A minibinder against NUDT15

The target is the nucleotide triphosphate diphosphatase NUDT15: MAGNAKRPKVGVGVFIFSPLHPGCVLIGKRKGSDGQGTYGLPGGHLEFGEEWHECAKREIFEETGLTVKNVGFAAVVNSVILKEEYHYITIFMKTEIDTENGIGEPINTEPDKCEGWEWHEWNSKMFPSPLFRPLQDARAQGYNPFET

The starting minibinder is: MSELEKEILEAKKEARDSKMSLEKAEEMIEVLSPVLEELKKSGGNKIVIIQLEQVLSILRRRIRKHQ

In silico complex, binder last:
């Protein structure tokens, strides 16, 4: 059964916490890419040679301008959508805004890719929907970034 | 919006353009790096500084991908 094998891609998504928005995570409505019209976390592709925490800090800064601290592991999901030729292993990291050494609120610096960043309480029944598939998978499996 | 802010916004669009050549990316880094350094030295607007740093990060990553 040898052939031209497709490989899953690896992405990083980041739960960003803020002392100014307790119980909330930062999400935005995606544009112009996989999951257009769904809500997702800041994040992107893991690059060759890049550690997970490096990817998290890089993507956060590039997409929001935020400086963060205490980057740690949160969860990992395997999301397979064969109809869309989509297969990602998504590594979720968690971190908090370093309001003492940077801006306290995100800037939407990639408006062609995101409609804007919003703070939403994770445990609210009013949490936005629909979610980008990897985030939906983590939430559906019972992951809660505010519990250990 | 200042002329500098307009130039940074345009630079971001160019840096995200998948068709940008490595030569153009290198040229933009050479032009924008001194501007960033001067803004930091003179105490320029923090948001403008962050946006310019973002542009440079994108350009430098494009160059690293082709090494």
């Amino acid at each position: 059964m040898a052939g031209n094998a497709k490989r899953p891609k690896v992405g990083v998504g980041v739960f960003i916490f803020s002392p100014l928005h307790p119980g909330c995570v930062l999400i935005g409505k995606r544009k112009g890419s996989d999951g257009q019209g769904t809500y997702g976390l800041p994040g992107g592709h893991l690059e060759f040679g890049e550690e997970w925490h490096e990817c998290a800090k890089r993507e956060i800064f590039e997409e929001t301008g935020l400086t963060v601290k205490n980057v740690g592991f949160a969860a990992v999901v395997n999301s397979v959508i064969l109809k869309e030729e989509y297969h990602y292993i998504t590594i979720f990291m968690k971190t908090e805004i370093d309001t003492e050494n940077g801006i306290g609120e995100p800037i939407n610096t990639e408006p062609d890719k995101c409609e804007g960043w919003e703070w939403h309480e994770w445990n609210s029944k009013m949490f936005p929907s629909p979610l980008f598939r990897p985030l939906q998978d983590a939430r559906a499996q019972g992951y809660n970034p505010f519990e250990t | 919006m200042s002329e500098l802010e307009k130039e940074i916004l345009e630079a971001k669009k160019e840096a995200r353009d998948s068709k940008m050549s490595l030569e153009k990316a290198e040229e933009m880094i050479e032009v924008l790096s001194p501007v960033l350094e001067e803004l930091k030295k003179s105490g320029g607007n923090k948001i403008v500084i962050i946006q310019l740093e973002q542009v440079l990060s994108i350009l430098r990553r494009r160059i690293r991908k082709h090494q």

Every structure and every effect on binding described here is a computational prediction, not a measurement.

The first variant carries the binder swaps Arg16→Val/Glu53→Ile, and the modelled interface deteriorates. Charged side chains on the binder's first and third helices give way to branched hydrocarbons. Neither the starting design nor the variant can be placed reliably on the target, so no contact explains the difference. The starting design remains the incumbent, the best so far and the base for further swaps.

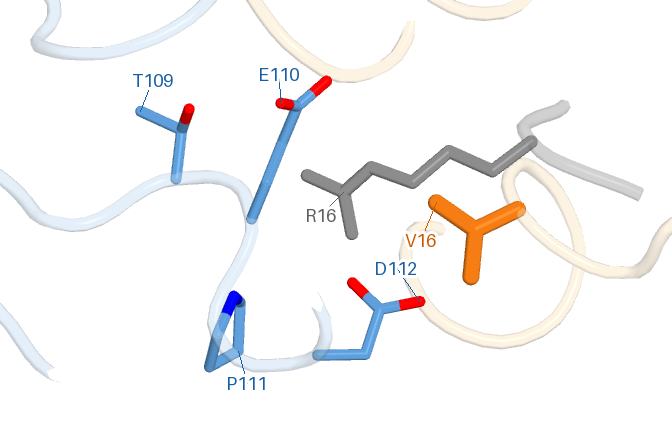
Arg16→Val is shown with target Thr109, Glu110, Pro111 and Asp112, the old side chain in gray, the new one in orange and the target's residues in blue. Dashes in these pictures mark polar contacts in a single prediction; the description keeps to bonds found in a majority of the models.

With Arg16→Tyr/Glu53→Gly, the modelled interface also deteriorates. An aromatic ring replaces the arginine, while glycine removes a side chain and tends to loosen a helix. The binder's position is still uncertain, and neither swap can be singled out.

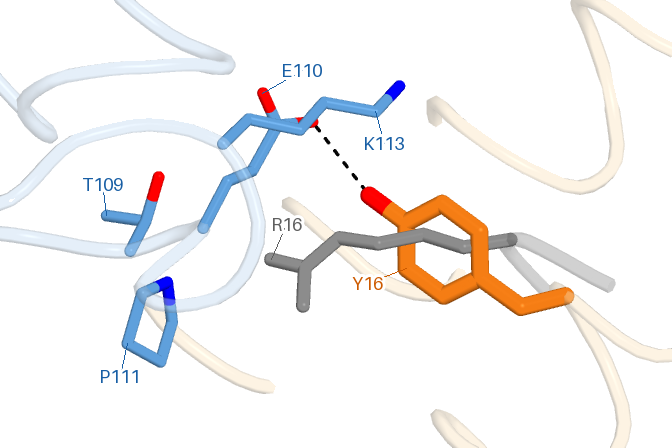
Arg16→Tyr is shown with target Thr109, Glu110, Pro111 and Lys113.

Glu53→Thr/Ser57→Ala leaves the modelled interface essentially unchanged. These positions lie one turn apart on the third helix. Removing a charge from one and a hydroxyl from the other yields no definite binding mode, and the incumbent stays.

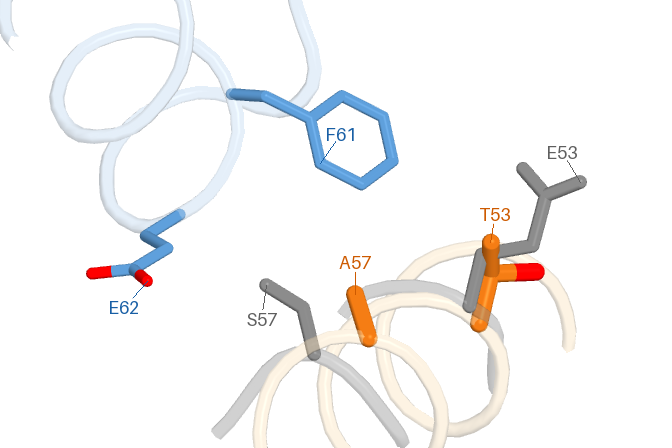
Glu53→Thr/Ser57→Ala is shown with target Phe61 and Glu62.

Under Lys65→Tyr alone, the modelled interface deteriorates. A flexible, positive side chain near the end of the third helix becomes a neutral ring. The loss belongs to this swap, but without a dependable placement its structural cause is unknown.

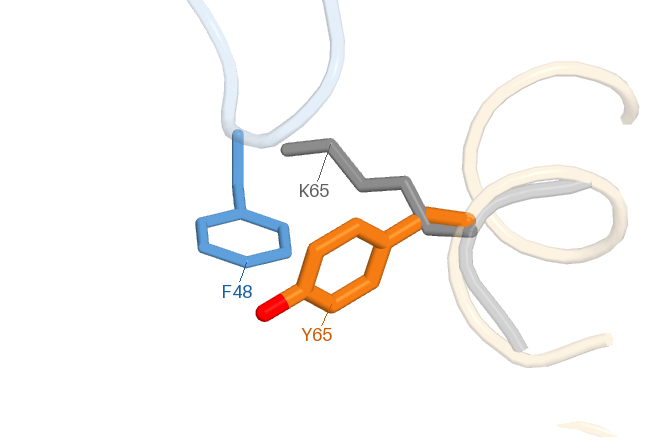
Lys65→Tyr is shown with target Phe48, the old binder laid onto the new pose.

The next variant is Arg16→Lys/Gln51→Asp, and its modelled interface deteriorates. Position 16 keeps its positive charge, while position 51 acquires a short acid that is poorly suited to helices. Again there are no trustworthy contacts to interpret.

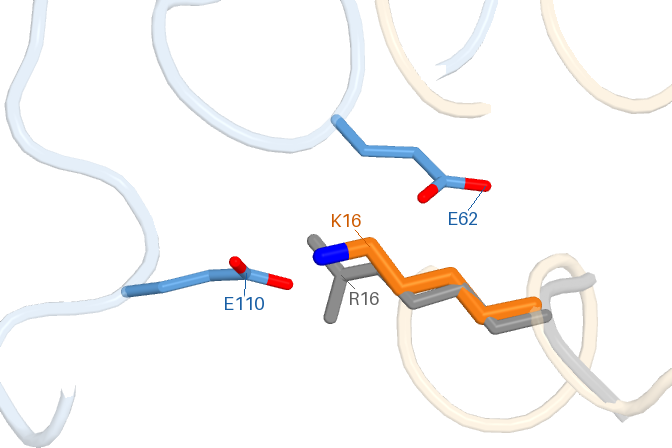
Arg16→Lys is shown with target Glu62 and Glu110, the old binder laid onto the new pose.

Ser57→Tyr/Lys65→Tyr makes the modelled interface deteriorate. Two large rings on the third helix leave the binding mode unresolved. Tyr65 is already unfavorable by itself, so the result says little about Tyr57 except that it provides no rescue.

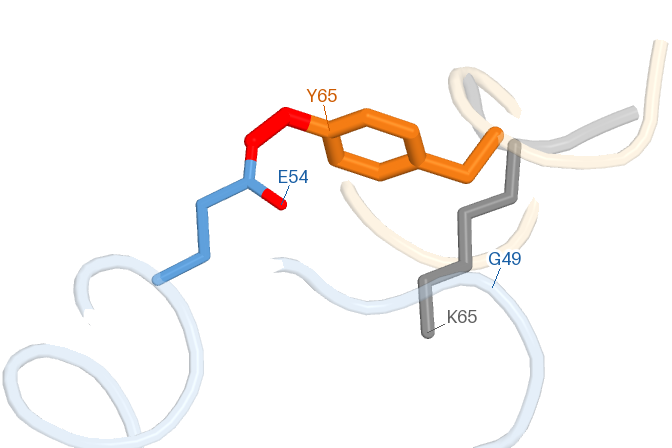
Lys65→Tyr is shown with target Gly49 and Glu54, the old binder laid onto the new pose.

When the only swap is Glu53→Lys, the modelled interface deteriorates. The charge reversal leaves the binder without a clear docking position, so the loss cannot be traced to any target residue. The incumbent is still the starting design.

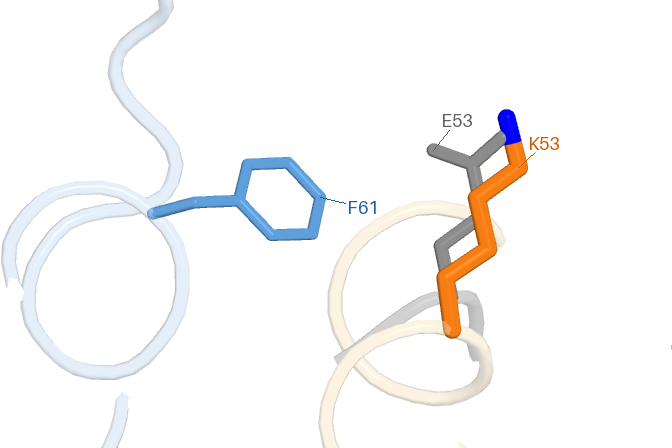
Glu53→Lys is shown with target Phe61.

With Ile50→Thr/Gln54→Ile, the modelled interface improves greatly. A well-defined binding mode appears where there was none. Binder Thr50 rests against Gly65 and Ile107 in the target's loops. One turn along, binder Ile54 lies against the target's helical Phe61 and Glu62 and reaches its loop residue Thr109.

A plausible reading is that isoleucine offers the phenylalanine ring and the glutamate's carbon stem a better nonpolar partner than glutamine does, while the smaller threonine lets the helix approach the target backbone at the glycine. The swaps arrive together, so their shares are unknown. This variant becomes the incumbent.

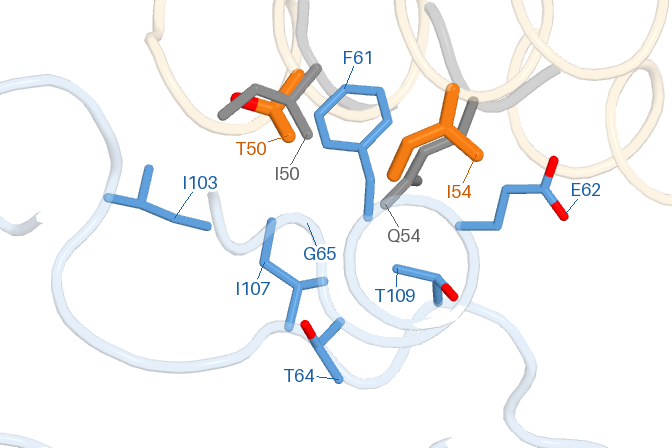
Ile50→Thr/Gln54→Ile is shown with target Phe61, Glu62, Thr64, Gly65, Ile103, Ile107 and Thr109.

Leu9→Gln/Arg61→Thr follows, and the modelled interface deteriorates. In the incumbent, Leu9 on the first helix only grazes target Thr109 and Pro111, and Gln9 keeps no lasting contact. Binder Arg61 forms salt bridges with target Glu47 and Glu62 while lying against the like-charged target Arg58. Thr61 retains only the contact with that arginine.

Binder Arg16 also loses its salt bridge to target Glu62, although binder Ser57 gains a hydrogen bond there. The lost charge pairs seem to outweigh any relief from repulsion, but the swap at position 9 may contribute. The incumbent stays.

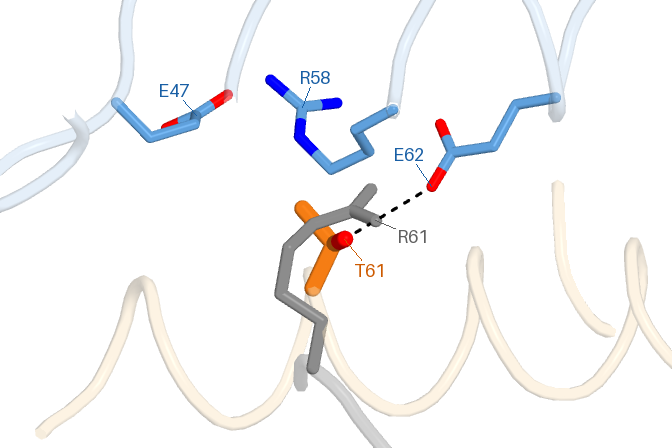
Arg61→Thr is shown with target Glu47, Arg58 and Glu62.

On making Ile54→Glu/Arg61→Lys, the modelled interface deteriorates sharply. The binder no longer has a reliable placement, so Ile54's packing and Arg61's salt bridges have no identifiable replacements. Glutamate at position 54 is the likelier culprit, since it would put a negative charge on a nonpolar patch beside target Glu62. Lysine preserves the charge at position 61, though its effect is not tested separately.

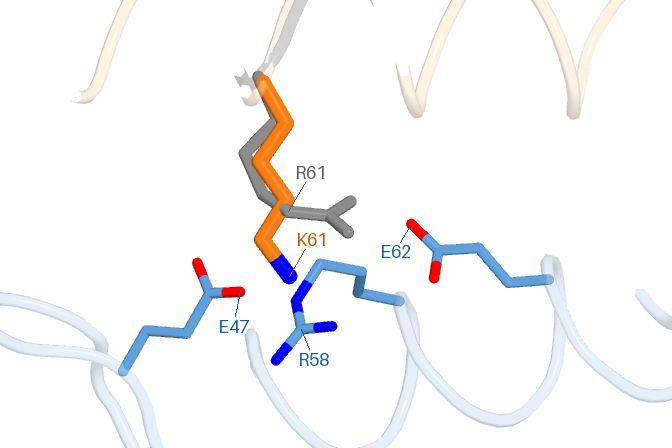
Arg61→Lys is shown with target Glu47, Arg58 and Glu62, the variant laid onto the earlier design's pose.

The single swap Ile54→Val leaves the modelled interface about where it was. Valine, shorter by one carbon, still covers target Phe61 and Glu62 but no longer reaches Thr109, while binder Gln51 gains contact with target Ile107. This suggests that a branched nonpolar group on Phe61 and Glu62 matters more than the extra reach. The incumbent keeps Ile54.

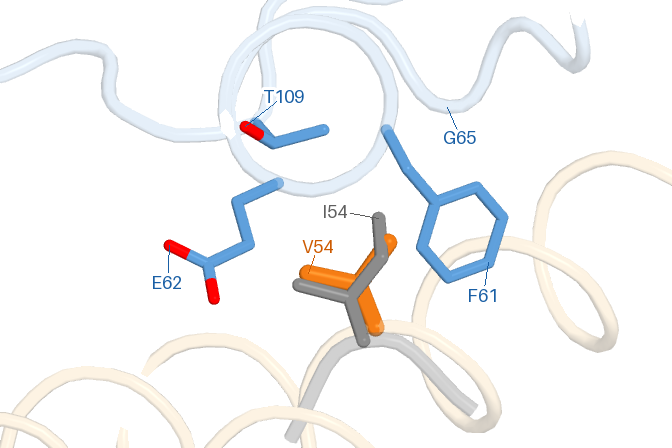
Ile54→Val is shown with target Phe61, Glu62, Gly65 and Thr109.

Lys46→Gln is next, and the modelled interface improves markedly. Lys46, near the start of the third helix, has no persistent partner on the target, whereas Gln46 settles against target Ile103. Binder Gln51 now packs against target Thr109 and hydrogen-bonds to its backbone, and binder Thr50 loses contact with target Gly65.

A neutral amide may be easier than a charged amine to place beside an isoleucine. The shifts elsewhere suggest that the helix also seats itself a little differently. The gain belongs to this one swap, which enters the incumbent.

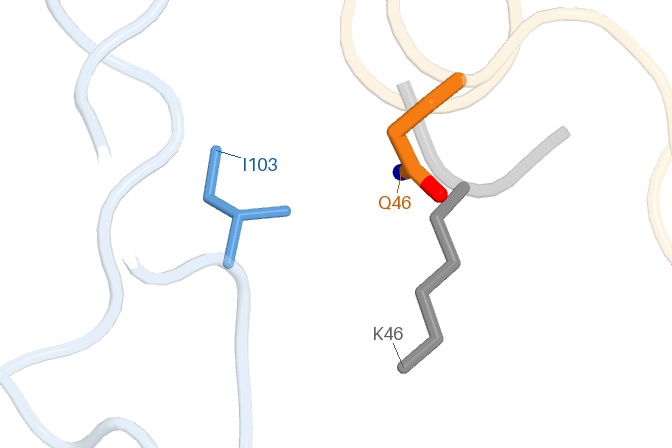
Lys46→Gln is shown with target Ile103.

With Gln51→Leu/Ser57→Ile, the modelled interface improves. Position 51 gives up its packing and backbone hydrogen bond with target Thr109, and the leucine lies against target Ile107. At position 57, isoleucine makes solid contact with target Phe61, which serine only brushed.

Binder Ile54 lets go of target Thr109, but the first helix engages there: binder Leu9 packs against it, and binder Lys12 hydrogen-bonds to it and to the backbone of target Glu62. Better nonpolar matching and these new polar contacts could both account for the gain, which cannot be divided between the swaps. Both are carried forward.

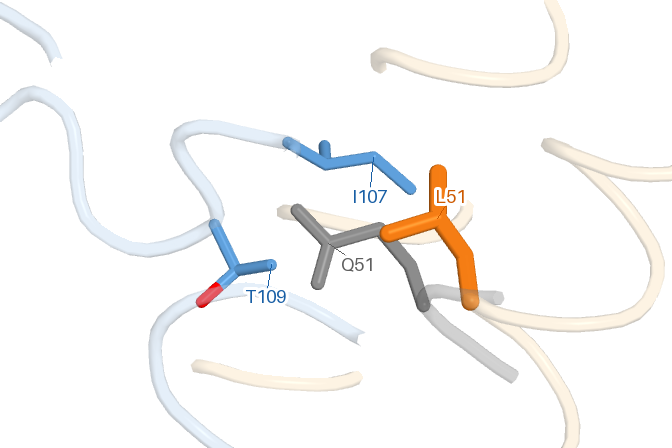
Gln51→Leu is shown with target Ile107 and Thr109.

The variant Glu53→Lys/Ile57→Ala also improves the modelled interface. Lys53 lies against target Phe61, as Glu53 did. Ala57 only skims the ring that Ile57 packed against, and binder Thr50 loses a contact with the same ring.

The contacts do not explain the gain. Lysine may suit a site rich in glutamates, and alanine favors a helix, but no new salt bridge appears. Glu53→Lys was unfavorable in the starting design, so either its effect depends on its surroundings or the alanine compensates. The pair joins the incumbent.

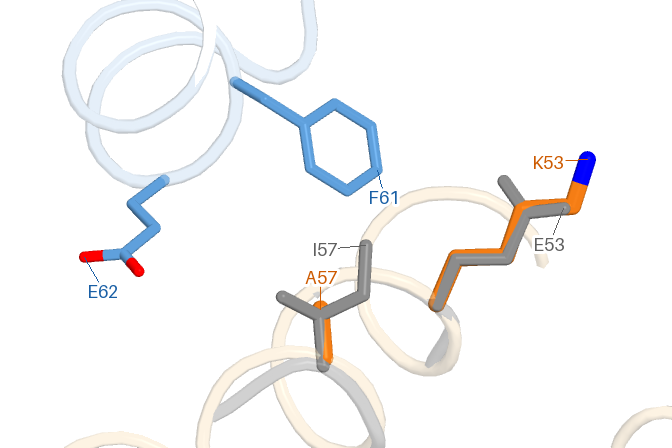
Glu53→Lys/Ile57→Ala is shown with target Phe61 and Glu62.

Under Leu9→Tyr/Leu51→Glu, the modelled interface deteriorates severely. Leu9 had packed against target Thr109 and Pro111, but Tyr9 finds no stable partner. Glu51 makes only glancing contact with target Ile107 and Thr109, in place of leucine's packing on Ile107.

Binder Lys12 loses its hydrogen bonds to target Thr109 and the Glu62 backbone, as well as its salt bridge to Glu110. New contacts from binder Arg16 to target Glu62 and Glu110, and from binder Gln46 to target Ile103, do not make up for this. A bulky ring and an acid may each fit this loop poorly, though neither is tested alone. The incumbent stays.

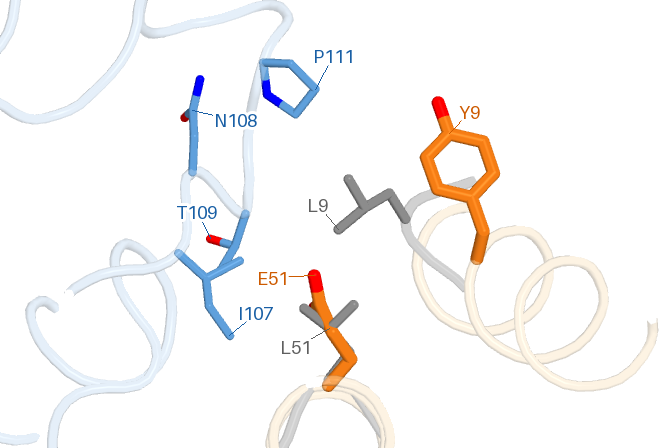
Leu9→Tyr/Leu51→Glu is shown with target Ile107, Asn108, Thr109 and Pro111.

Ile47→Trp/Ile54→Val causes the modelled interface to deteriorate. Both positions keep their partners, Trp47 on target Ile107 and Val54 on target Phe61 and Glu62, but their neighbors shift. Binder Leu51 leaves target Ile107, binder Lys53 leaves target Phe61, and binder Lys12 loses its bond to the target's Glu62 backbone. Meanwhile binder Gln46 and Thr50 meet target Ile103, and binder Ala57 closes on target Phe61.

Since Val54 was tolerated in an earlier incumbent, the bulk of tryptophan is the more probable cause of the rearrangement. Neither swap is kept.

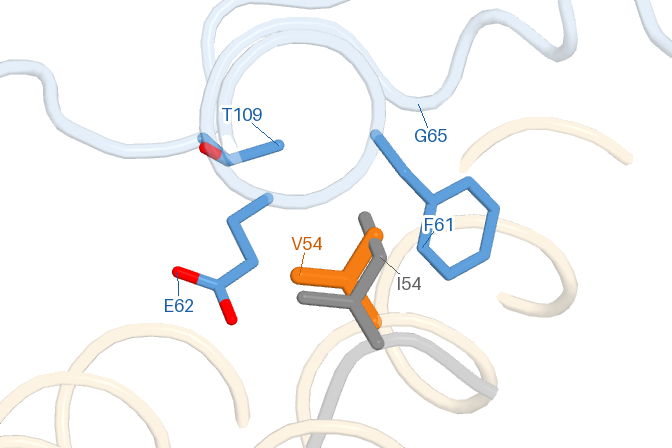
Ile54→Val is shown with target Phe61, Glu62, Gly65 and Thr109.

With Ile54→Trp/Ile58→Asn, the modelled interface deteriorates drastically. In the incumbent, both isoleucines press against target Glu62, and Ile54 also covers target Phe61. The variant has no dependable binding mode. Tryptophan may be too large for the space, and asparagine removes nonpolar surface and is a weak helix former. Either could be responsible.

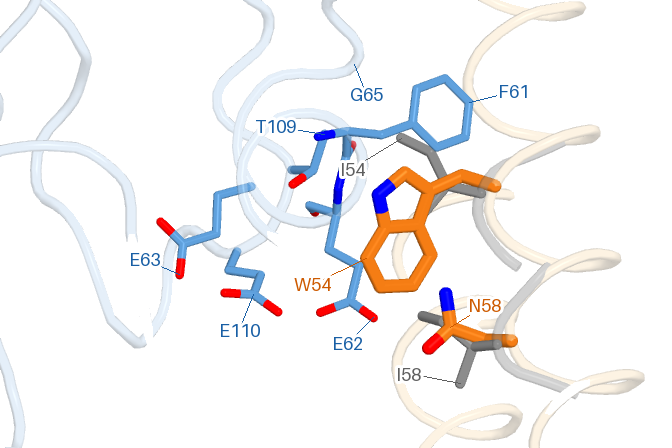
Ile54→Trp/Ile58→Asn is shown with target Phe61, Glu62, Glu63, Gly65, Thr109 and Glu110.

The best design overall carries Lys46→Gln/Ile50→Thr/Gln51→Leu/Glu53→Lys/Gln54→Ile/Ser57→Ala. Its modelled interface is greatly improved over the start, and its placement is predicted with confidence.

Its sequence is: MSELEKEILEAKKEARDSKMSLEKAEEMIEVLSPVLEELKKSGGNQIVITLLKIVLAILRRRIRKHQ

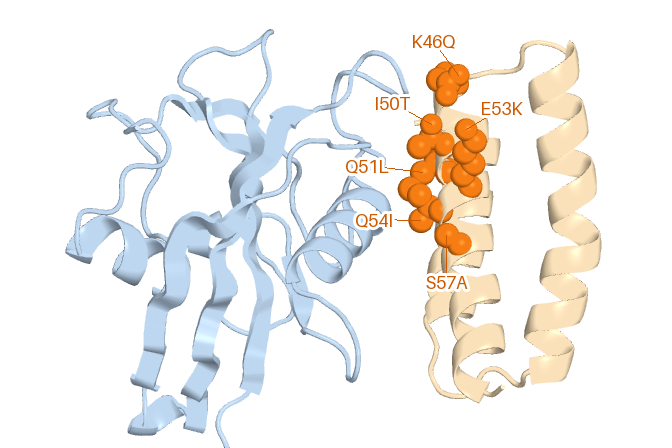
The final complex is shown with the target in pale blue, the binder in pale orange and the side chains that differ from the start as orange spheres.

For this target, the predictions favor a helix that presents medium-sized nonpolar side chains to Phe61, Glu62 and Ile107. Binder position 54 is central and takes isoleucine or, in one background, valine. Beside it, binder Ile58 covers target Glu62 and binder Lys53 lies on target Phe61, while alanine suffices at position 57. Binder Ile47, Thr50 and Leu51 gather around target Ile107, with the small threonine also meeting target Gly65. At binder position 46, neutral glutamine is strongly preferred to lysine, although its contact with target Ile103 does not persist in the final model.

Around this core, the predictions favor leucine at binder position 9, against target Thr109 and Pro111, and positive side chains facing the target's acids. Binder Lys12 pairs with target Glu110 and hydrogen-bonds to Thr109 and the Glu62 backbone. Binder Lys13, Arg16 and Lys65 pair with target Asp112, Glu62 and Glu47, respectively. The charge match is imperfect: binder Arg16 lies near target Lys113, and binder Arg61 rests on target Arg58 without its earlier salt bridges.

The predictions disfavor acids at binder positions 51 and 54, large aromatic rings at 9, 47, 54 and 65, and short polar replacements at 58 and 61. Apart from Tyr65, these warnings come from paired swaps, so they apply most securely to the combinations tried.